# Reading a nanobody interface on a MarR regulator, swap by swap

A glutamate sat in the middle of this binding site, on a helix of a MarR family transcriptional regulator from Lachnoclostridium. The starting nanobody surrounded it with tyrosine and arginine side chains.

The target sequence: MESFLVNFIKMDKLYLQTCHEVVCDYDLTRNEVICLLFLQNNKPLDSAKDIVQYRKISKGLVAKSVESLIDSGYLTVIKDALDSRILHLHPTKECEPILIKLAKARDEFHNYLMAGISEEDQLLLDKISQQMITNLEGMIS

The starting nanobody: DVQLQASGGGSVQAGGSLRLSCVASQNISSFLYVGWYRQVPGSQRERVALILFELPDYAGSVEGRFTISRDNAKNSIYLQMNNLKPEDSAVYYCRAFGLGDYWGQGTQVTVSS

Here is the predicted structure of the unmutated complex.
């Protein structure tokens, strides 16, 4: 593995572990936290299909996690107006304290990673990462 | 190899206070978070408090009574525990988390009614 890919894997692992830790009082599984983070960070994407596509969790585990979040009162489901097979997931008011903790953890994690990096270099990093995504989409599409 | 040494536990009456200390063998400012956890026999270890970068976070059961702090110059993490209750009785462990995951050996806190 190349060093930058290993570093992205480490950062993702640490980010997820941190997020799970700050909401541990709510008795959520790791996959449930991943689903909530996806919905918070990837608007307007909001379906179970989107989570499966972007987060490398099996369709069955996403379905189980979404069902558990609904049963706990943290999500509601709305069928798409044009395609009833698409289920849109909406966080509830009861989920708001969890989402606030996750947003604060994201901001602190970002600040930790960016410590000592200039704004100019942070903008360059964003530009480089966008080019890498463009390269991947050119191979897939 | 980071070693963490916890101290400051003891026995107190309900309503009392204790201050836990944890000294690290290396610079604690490099960790993503540092914190305190506790465990009652037969239960899983639970988070009490942590400092994520510069942001303290507390378990609901201790918020308002406990204060976590750190002193980077002394490589030390502290937990000030006020208005202690019998349900706070546990072994308290400090933790430093980042690229590595390090735990202290624990210090016993016993709160009698």
């Amino acid at each position: 593995m190349e060093s930058f890919l290993v570093n992205f894997i480490k950062m993702d692992k640490l980010y997820l572990q941190t997020c799970h830790e700050v909401v541990c009082d709510y008795d959520l599984t790791r996959n449930e936290v991943i689903c909530l983070l996806f919905l918070q960070n990837n608007k307007p994407l909001d379906s179970a299909k989107d989570i499966v596509q972007y987060r490398k969790i099996s369709k069955g585990l996403v379905a189980k996690s979404v069902e558990s979040l609904i049963d706990s009162g943290y999500l509601t489901v709305i069928k798409d107006a044009l395609d009833s097979r698409i289920l849109h997931l909406h966080p509830t008011k009861e989920c708001e304290p969890i989402l606030i903790k996750l947003a604060k953890a994201r901001d602190e994690f970002h600040n930790y990673l960016m410590a000592g990096i200039s704004e100019e270099d942070q903008l360059l990093l964003d530009k480089i990462s966008q080019q890498m995504i463009t390269n991947l989409e050119g191979m897939i599409s | 190899d980071v070693q963490l040494q916890a101290s400051g536990g003891g026995s107190v009456q309900a309503g009392g206070s204790l201050r836990l200390s944890c000294v690290a063998s290396q610079n604690i400012s490099s960790f993503l978070y540092v914190g305190w956890y506790r465990q009652v026999p037969g239960s899983q270890r639970e988070r009490v408090a942590l400092i994520l970068f510069e942001l303290p976070d507390y378990a609901g059961s201790v918020e308002g009574r406990f204060t976590i702090s750190r002193d980077n110059a002394k490589n030390s993490i502290y937990l000030q525990m006020n208005n202690l209750k019998p349900e706070d009785s546990a072994v308290y462990y400090c933790r430093a988390f980042g690229l590595g995951d390090y735990w202290g050996q624990g210090t016993q806190v016993t709160v009698s009614s």

Every structure and binding effect described here was predicted by computation, and none was measured. Residues are numbered sequentially along each chain, not by an antibody scheme.

That glutamate was the target's E21. It formed a salt bridge with the nanobody's R95, accepted a hydrogen bond from Y37 and lay against Y33 and R47. Elsewhere, the binder's CDR1 and CDR2 loops covered a helical stretch of the target from K101 to Y112.

A script chose the swaps. Each mutant was built on the best design so far, called the baseline, and compared with it.

## The leucines of CDR1 and CDR2

The first mutant, L32N, was predicted to destabilize the complex severely. In CDR1, the binder's L32 had rested against the target's aromatic F109 and Y112, and with asparagine there the model could not place the nanobody reliably. A small polar amide is costly to remove from water, which probably made it a poor partner for those rings.

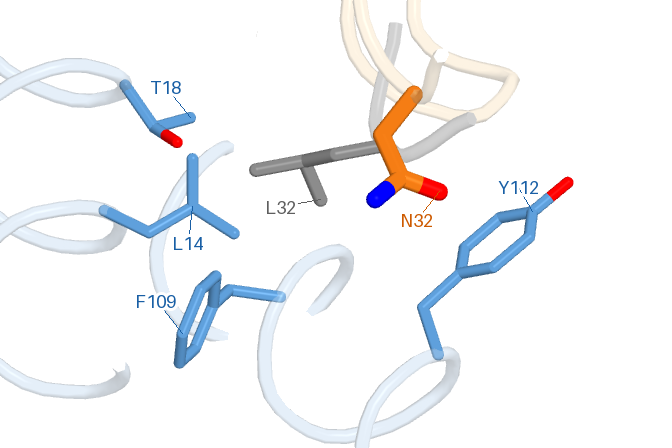
The L32N swap, with the old side chain in gray, the new one in orange, and target residues L14, T18, F109 and Y112 in blue. In every panel, a dashed line is a polar contact in that particular model; the text follows the consensus of the predictions, so the two can differ.

With L52P+E54D in CDR2, the modelled interaction got much weaker. The binder's L52 had nestled among the target's T18, A105 and E108, while E54 made a backbone hydrogen bond to E108. No dependable binding geometry emerged for the mutant. Proline restricts a loop's shape and aspartate is shorter than glutamate, but this pair alone could not show which mattered.

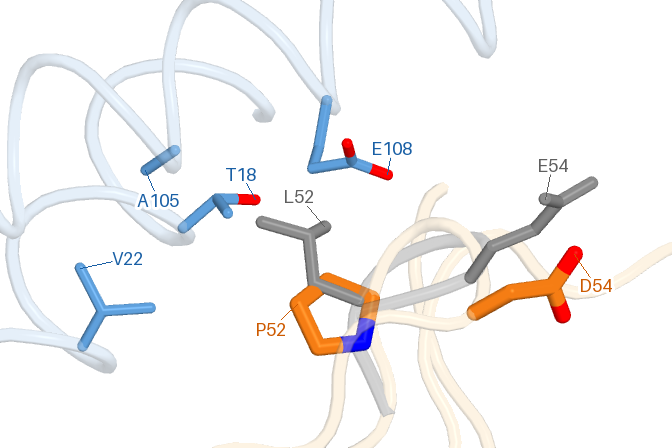
L52P+E54D laid onto the earlier design's pose, beside target residues T18, V22, A105 and E108.

L52K made the nanobody far less likely to bind, by the model. Its position on the target became uncertain, so there were no new contacts to interpret. Lysine might seem a natural partner for the target's E108, but the leucine had also touched T18 and A105. That spot seemed to call for a compact nonpolar group more than a charge.

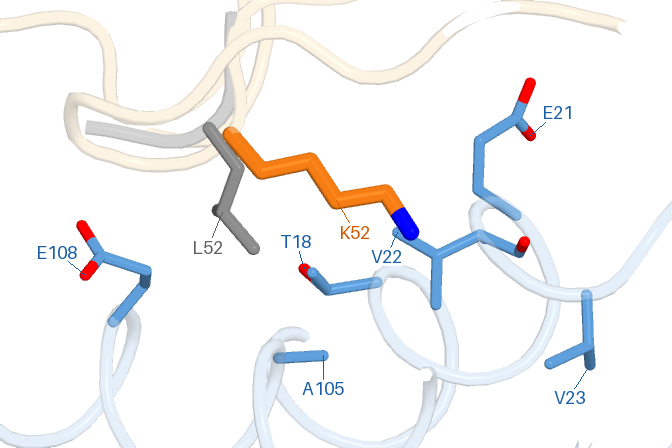
L52K superimposed on the earlier design's pose, with target residues including T18, V22, A105 and E108.

## Beside the target's E108 and E21

Predicted affinity was lower for E54D alone. The binder's backbone hydrogen bond to target E108 could no longer be confirmed, because the complex was not modelled with confidence. One possibility is that the shorter side chain held its negative charge uncomfortably near that glutamate. The loss was smaller than for L52P+E54D, suggesting that the proline had done additional harm.

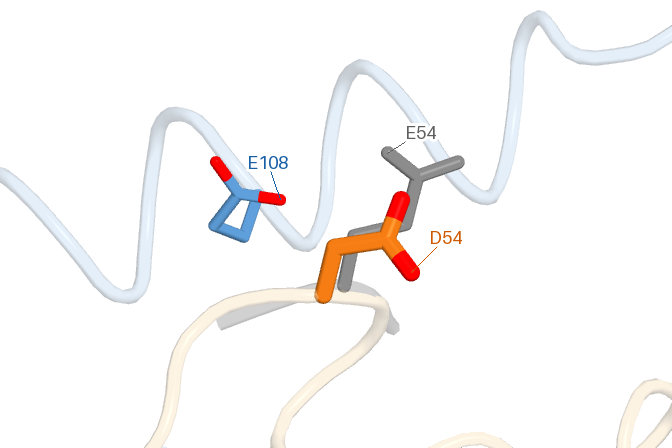
The E54D swap next to the target's E108.

Y33N, in CDR1, greatly weakened the modelled interaction. The tyrosine had lain against the target's E21, and without it the nanobody found no convincing placement. Asparagine can form hydrogen bonds, but it probably lacked the reach and broad surface of the ring. The starting design was still the baseline.

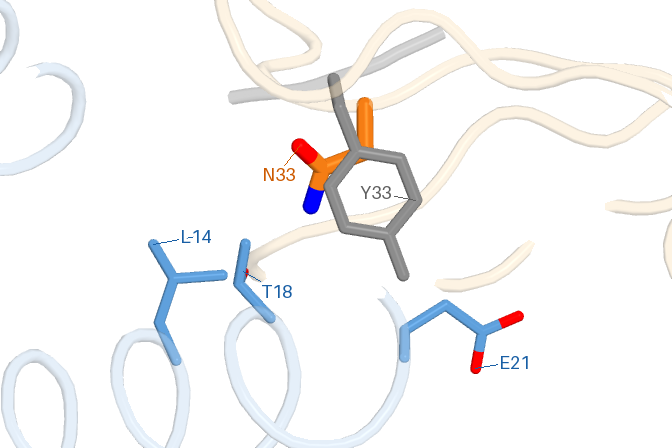
The Y33N swap with target residues L14, T18 and E21.

E54K was predicted to stabilize the complex, and it became the new baseline. The lysine kept the same backbone hydrogen bond to the target's E108 and gained no salt bridge, so direct contacts did not explain the improvement. Longer-range electrostatics could: a positive charge near E108 should be more comfortable than either glutamate or aspartate.

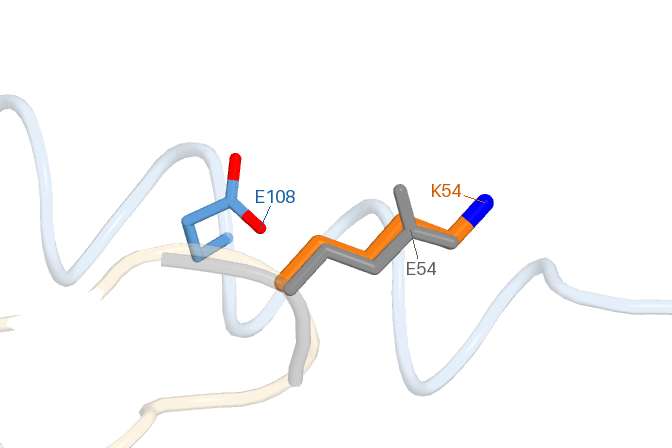
The E54K swap beside the target's E108.

## Around the target's F109 and Y112

S30N+L52A lowered predicted affinity sharply. In the baseline, the binder's S30 made a backbone hydrogen bond to the target's Y112, and L52 touched target residues T18, A105 and E108. The mutant had no trustworthy docked arrangement. Alanine may have left a gap where leucine had been, although the effect of S30N could not be separated out.

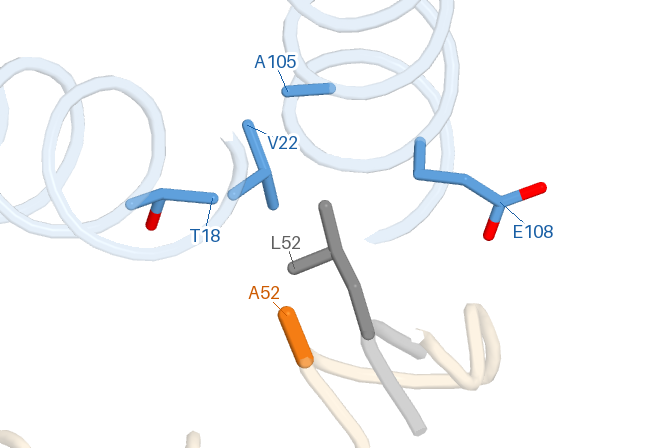
The L52A swap among target residues T18, V22, A105 and E108.

The CDR1 pair S30D+L32F was also much less likely to bind, by the model. Both original residues had engaged the target's Y112, with L32 reaching F109 as well, and the prediction left the mutant's placement unresolved. Either the new charge or the larger ring could have been responsible.

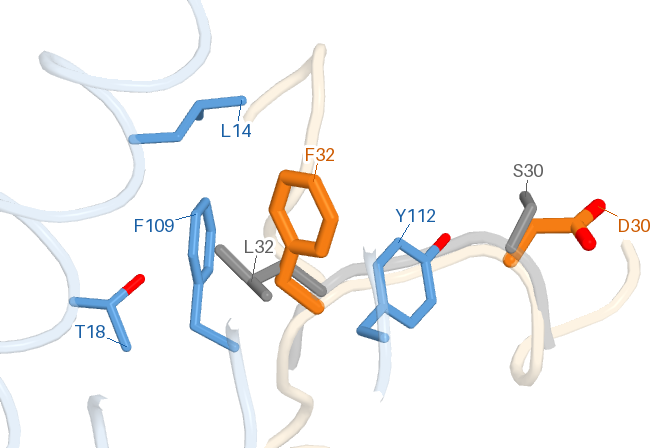
S30D+L32F with target residues L14, T18, F109 and Y112.

On its own, L32F was predicted to destabilize the complex strongly, so the ring could do damage without S30D. The phenylalanine kept contact with the target's F109 and Y112 and extended to L14 and T18. However, the binder's Y33 and R47 lost their packing against target E21, and L52 traded target E108 for V22. The bulky ring probably pushed its neighbours out of place, a reminder that extra contacts at one position can come at a cost elsewhere.

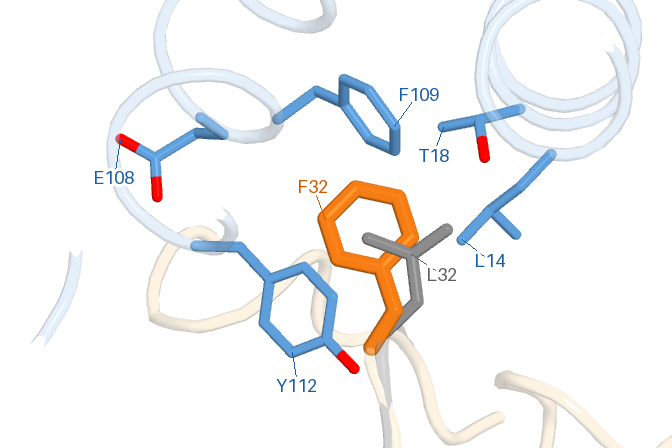
The L32F swap amid target residues L14, T18, E108, F109 and Y112.

## CDR2, from the target's D25 to A115

The modelled interaction got stronger with L55M+A59T, and both swaps joined E54K in the baseline. Methionine lay against the target's K104 and E108, as leucine had. The binder's A59 had only grazed target D25, whereas threonine formed a hydrogen bond to it. Meanwhile, the binder's R47 stopped packing against target E21. The new hydrogen bond was a plausible source of the gain, but neither swap was tested alone.

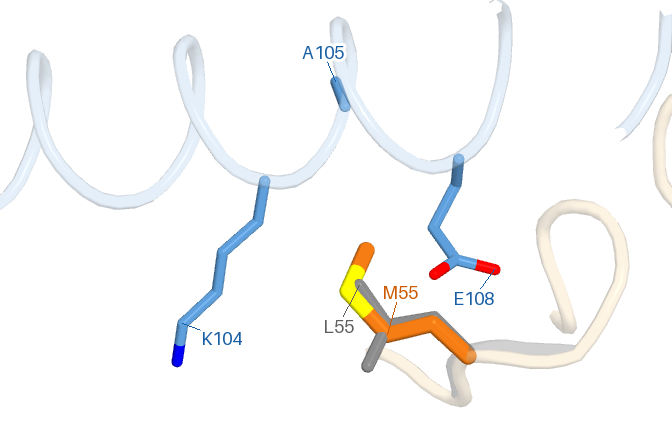
The L55M swap alongside target residues K104, A105 and E108.

For F53L, predicted affinity was far lower. The binder's phenylalanine had spread across the target's N111, Y112 and A115, while leucine settled against E108, F109 and Y112. CDR1 changed too: S30 lost its backbone hydrogen bond to target Y112, and L32 exchanged target F109 for L14. The binder's Y33 left E21 to touch the target's Q17 and hydrogen-bond to the L14 backbone. The flat ring at position 53 may therefore have helped to seat both loops.

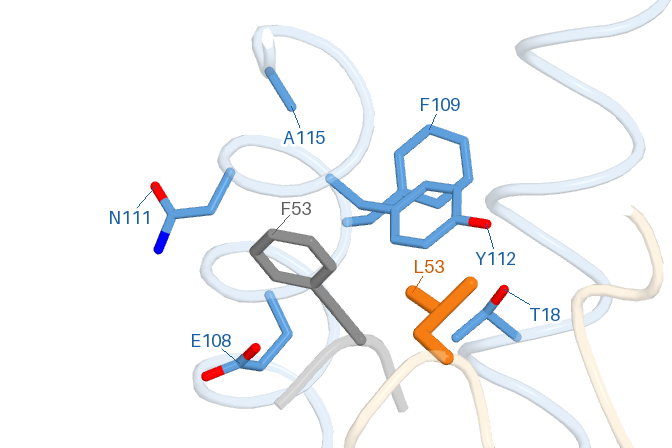
The F53L swap with target residues including E108, F109, N111, Y112 and A115.

## The edges of the interface

In CDR3, G98D made the modelled interaction much weaker. Glycine had only skimmed the target's L14, and aspartate made similarly faint contact with L14 and Y112. Further away, the binder's L32 gained target L14, but Y33 lost target T18 and G60 lost its backbone hydrogen bond to target D25. The local contacts explained little. The loop may have needed glycine's flexibility, or an unpaired charge may have suited these largely nonpolar neighbours poorly.

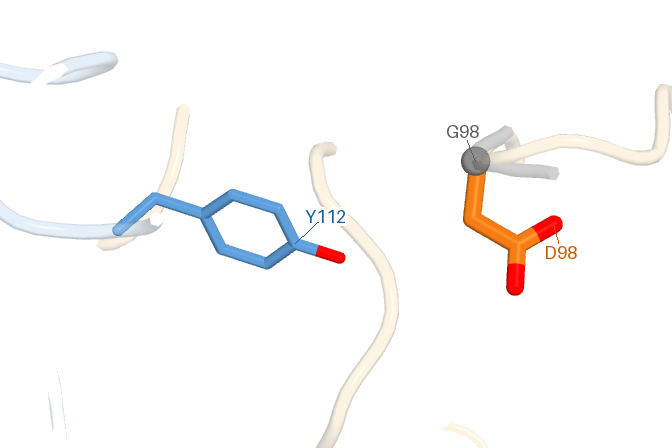
The G98D swap near the target's Y112.

A large drop in predicted affinity followed Y58G in CDR2. The tyrosine had made only glancing contact with the target's D25 and K101, and glycine made none that persisted. The binder's R47 gained hydrogen bonds to the backbone of target E21 and V22 and no longer sat near the like charge of K101. Yet S30 lost its bond to target Y112, and L32 picked up target T18 as L52 let go of it. Such scattered changes suggested that Y58 supported the nanobody's own shape.

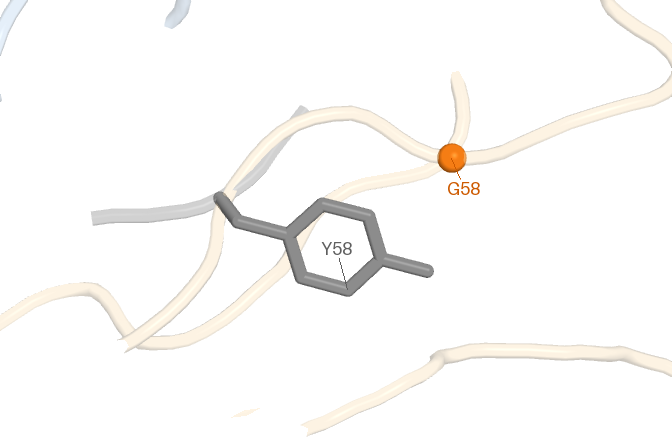
The Y58G swap, with the old binder laid onto the new pose and no target residue close enough to be drawn.

## CDR1 against the target's L14 and T18

L32I made the nanobody more likely to bind, by the model, and was carried into the baseline. Isoleucine retained the target's F109 and Y112 and added L14 and T18. Phenylalanine had reached those same residues, but isoleucine did so without costing contacts elsewhere. Taken with the asparagine result, this pointed to a pocket suited to a medium-sized hydrophobic side chain, where even the position of the branch mattered.

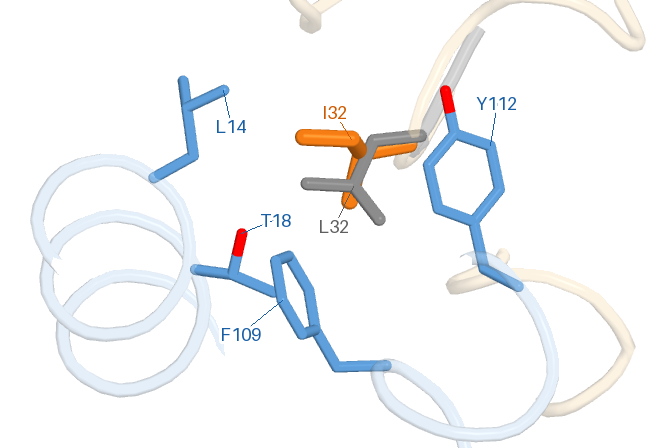
The L32I swap among target residues L14, T18, F109 and Y112.

Next door, Y33H was predicted to destabilize the complex heavily. Tyrosine had covered the target's T18 and E21, whereas histidine touched L14 and hydrogen-bonded to T18. The binder's I32 lost target T18 and F109, and S30 lost its backbone bond to target Y112. New contacts from L52 to target V22 and from F53 to target F109 evidently did not compensate. As with asparagine, a smaller polar residue seemed unable to replace the tyrosine against E21.

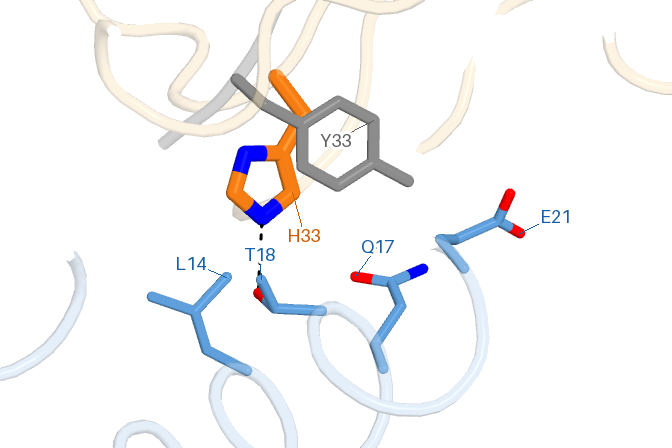
The Y33H swap with target residues L14, Q17, T18 and E21.

## CDR2 between the target's glutamates

Predicted affinity fell with L50N+F53T, leaving the baseline unchanged. The binder's L50 had leaned on target E21, but asparagine held no lasting contact. F53 had covered the target's E108, N111, Y112 and A115, while threonine reached only E108, touching it and forming a hydrogen bond. In CDR3, F97 gained target T18 and E21, and D101 bonded to target Q17. Against that, the binder's I32 and Y33 lost T18, and Y37 lost its packing against E21. Reduced hydrophobic coverage was a likely cause, though it could not be assigned to either swap. The contacts did not explain why the penalty was milder than for F53L.

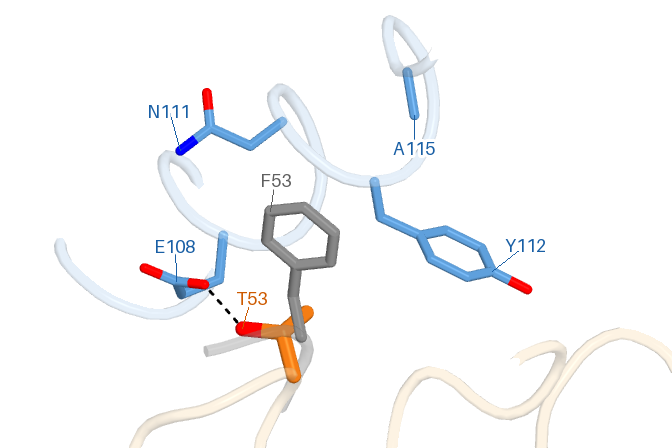
The F53T swap facing target residues E108, N111, Y112 and A115.

## The whole interface

The best design overall carried L32I+E54K+L55M+A59T. Its predicted affinity was far higher than that of the starting nanobody, and its interface was modelled with confidence.

The final sequence: DVQLQASGGGSVQAGGSLRLSCVASQNISSFIYVGWYRQVPGSQRERVALILFKMPDYTGSVEGRFTISRDNAKNSIYLQMNNLKPEDSAVYYCRAFGLGDYWGQGTQVTVSS

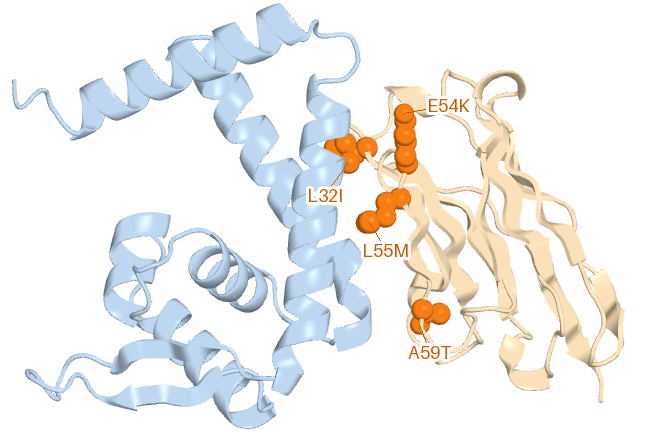
The whole final complex, with the target in pale blue, the binder in pale orange and the side chains that differ from the start as orange spheres.

## What this target wants from a binder

The predictions favored a closely fitted hydrophobic core. On the binder, that meant isoleucine at 32 to span the target's L14, T18, F109 and Y112, leucine at 52 against T18 and A105, and phenylalanine at 53 across N111, Y112 and A115. Tyrosine was preferred at 33, beside the target's E21.

Polar partners surrounded that core. The binder's Y37 and R95 held target E21, R47 paired with target D25, and D57 paired with target K101, although none of these was varied. The model preferred lysine to an acid at binder position 54, and favored methionine at 55 together with a hydrogen-bonding threonine at 59.

The predictions argued against polar or smaller replacements in the core, a phenylalanine at 32, a glycine at 58 and an aspartate at 98. Swaps fared best in the model when they refined one spot and left the surrounding contacts largely in place.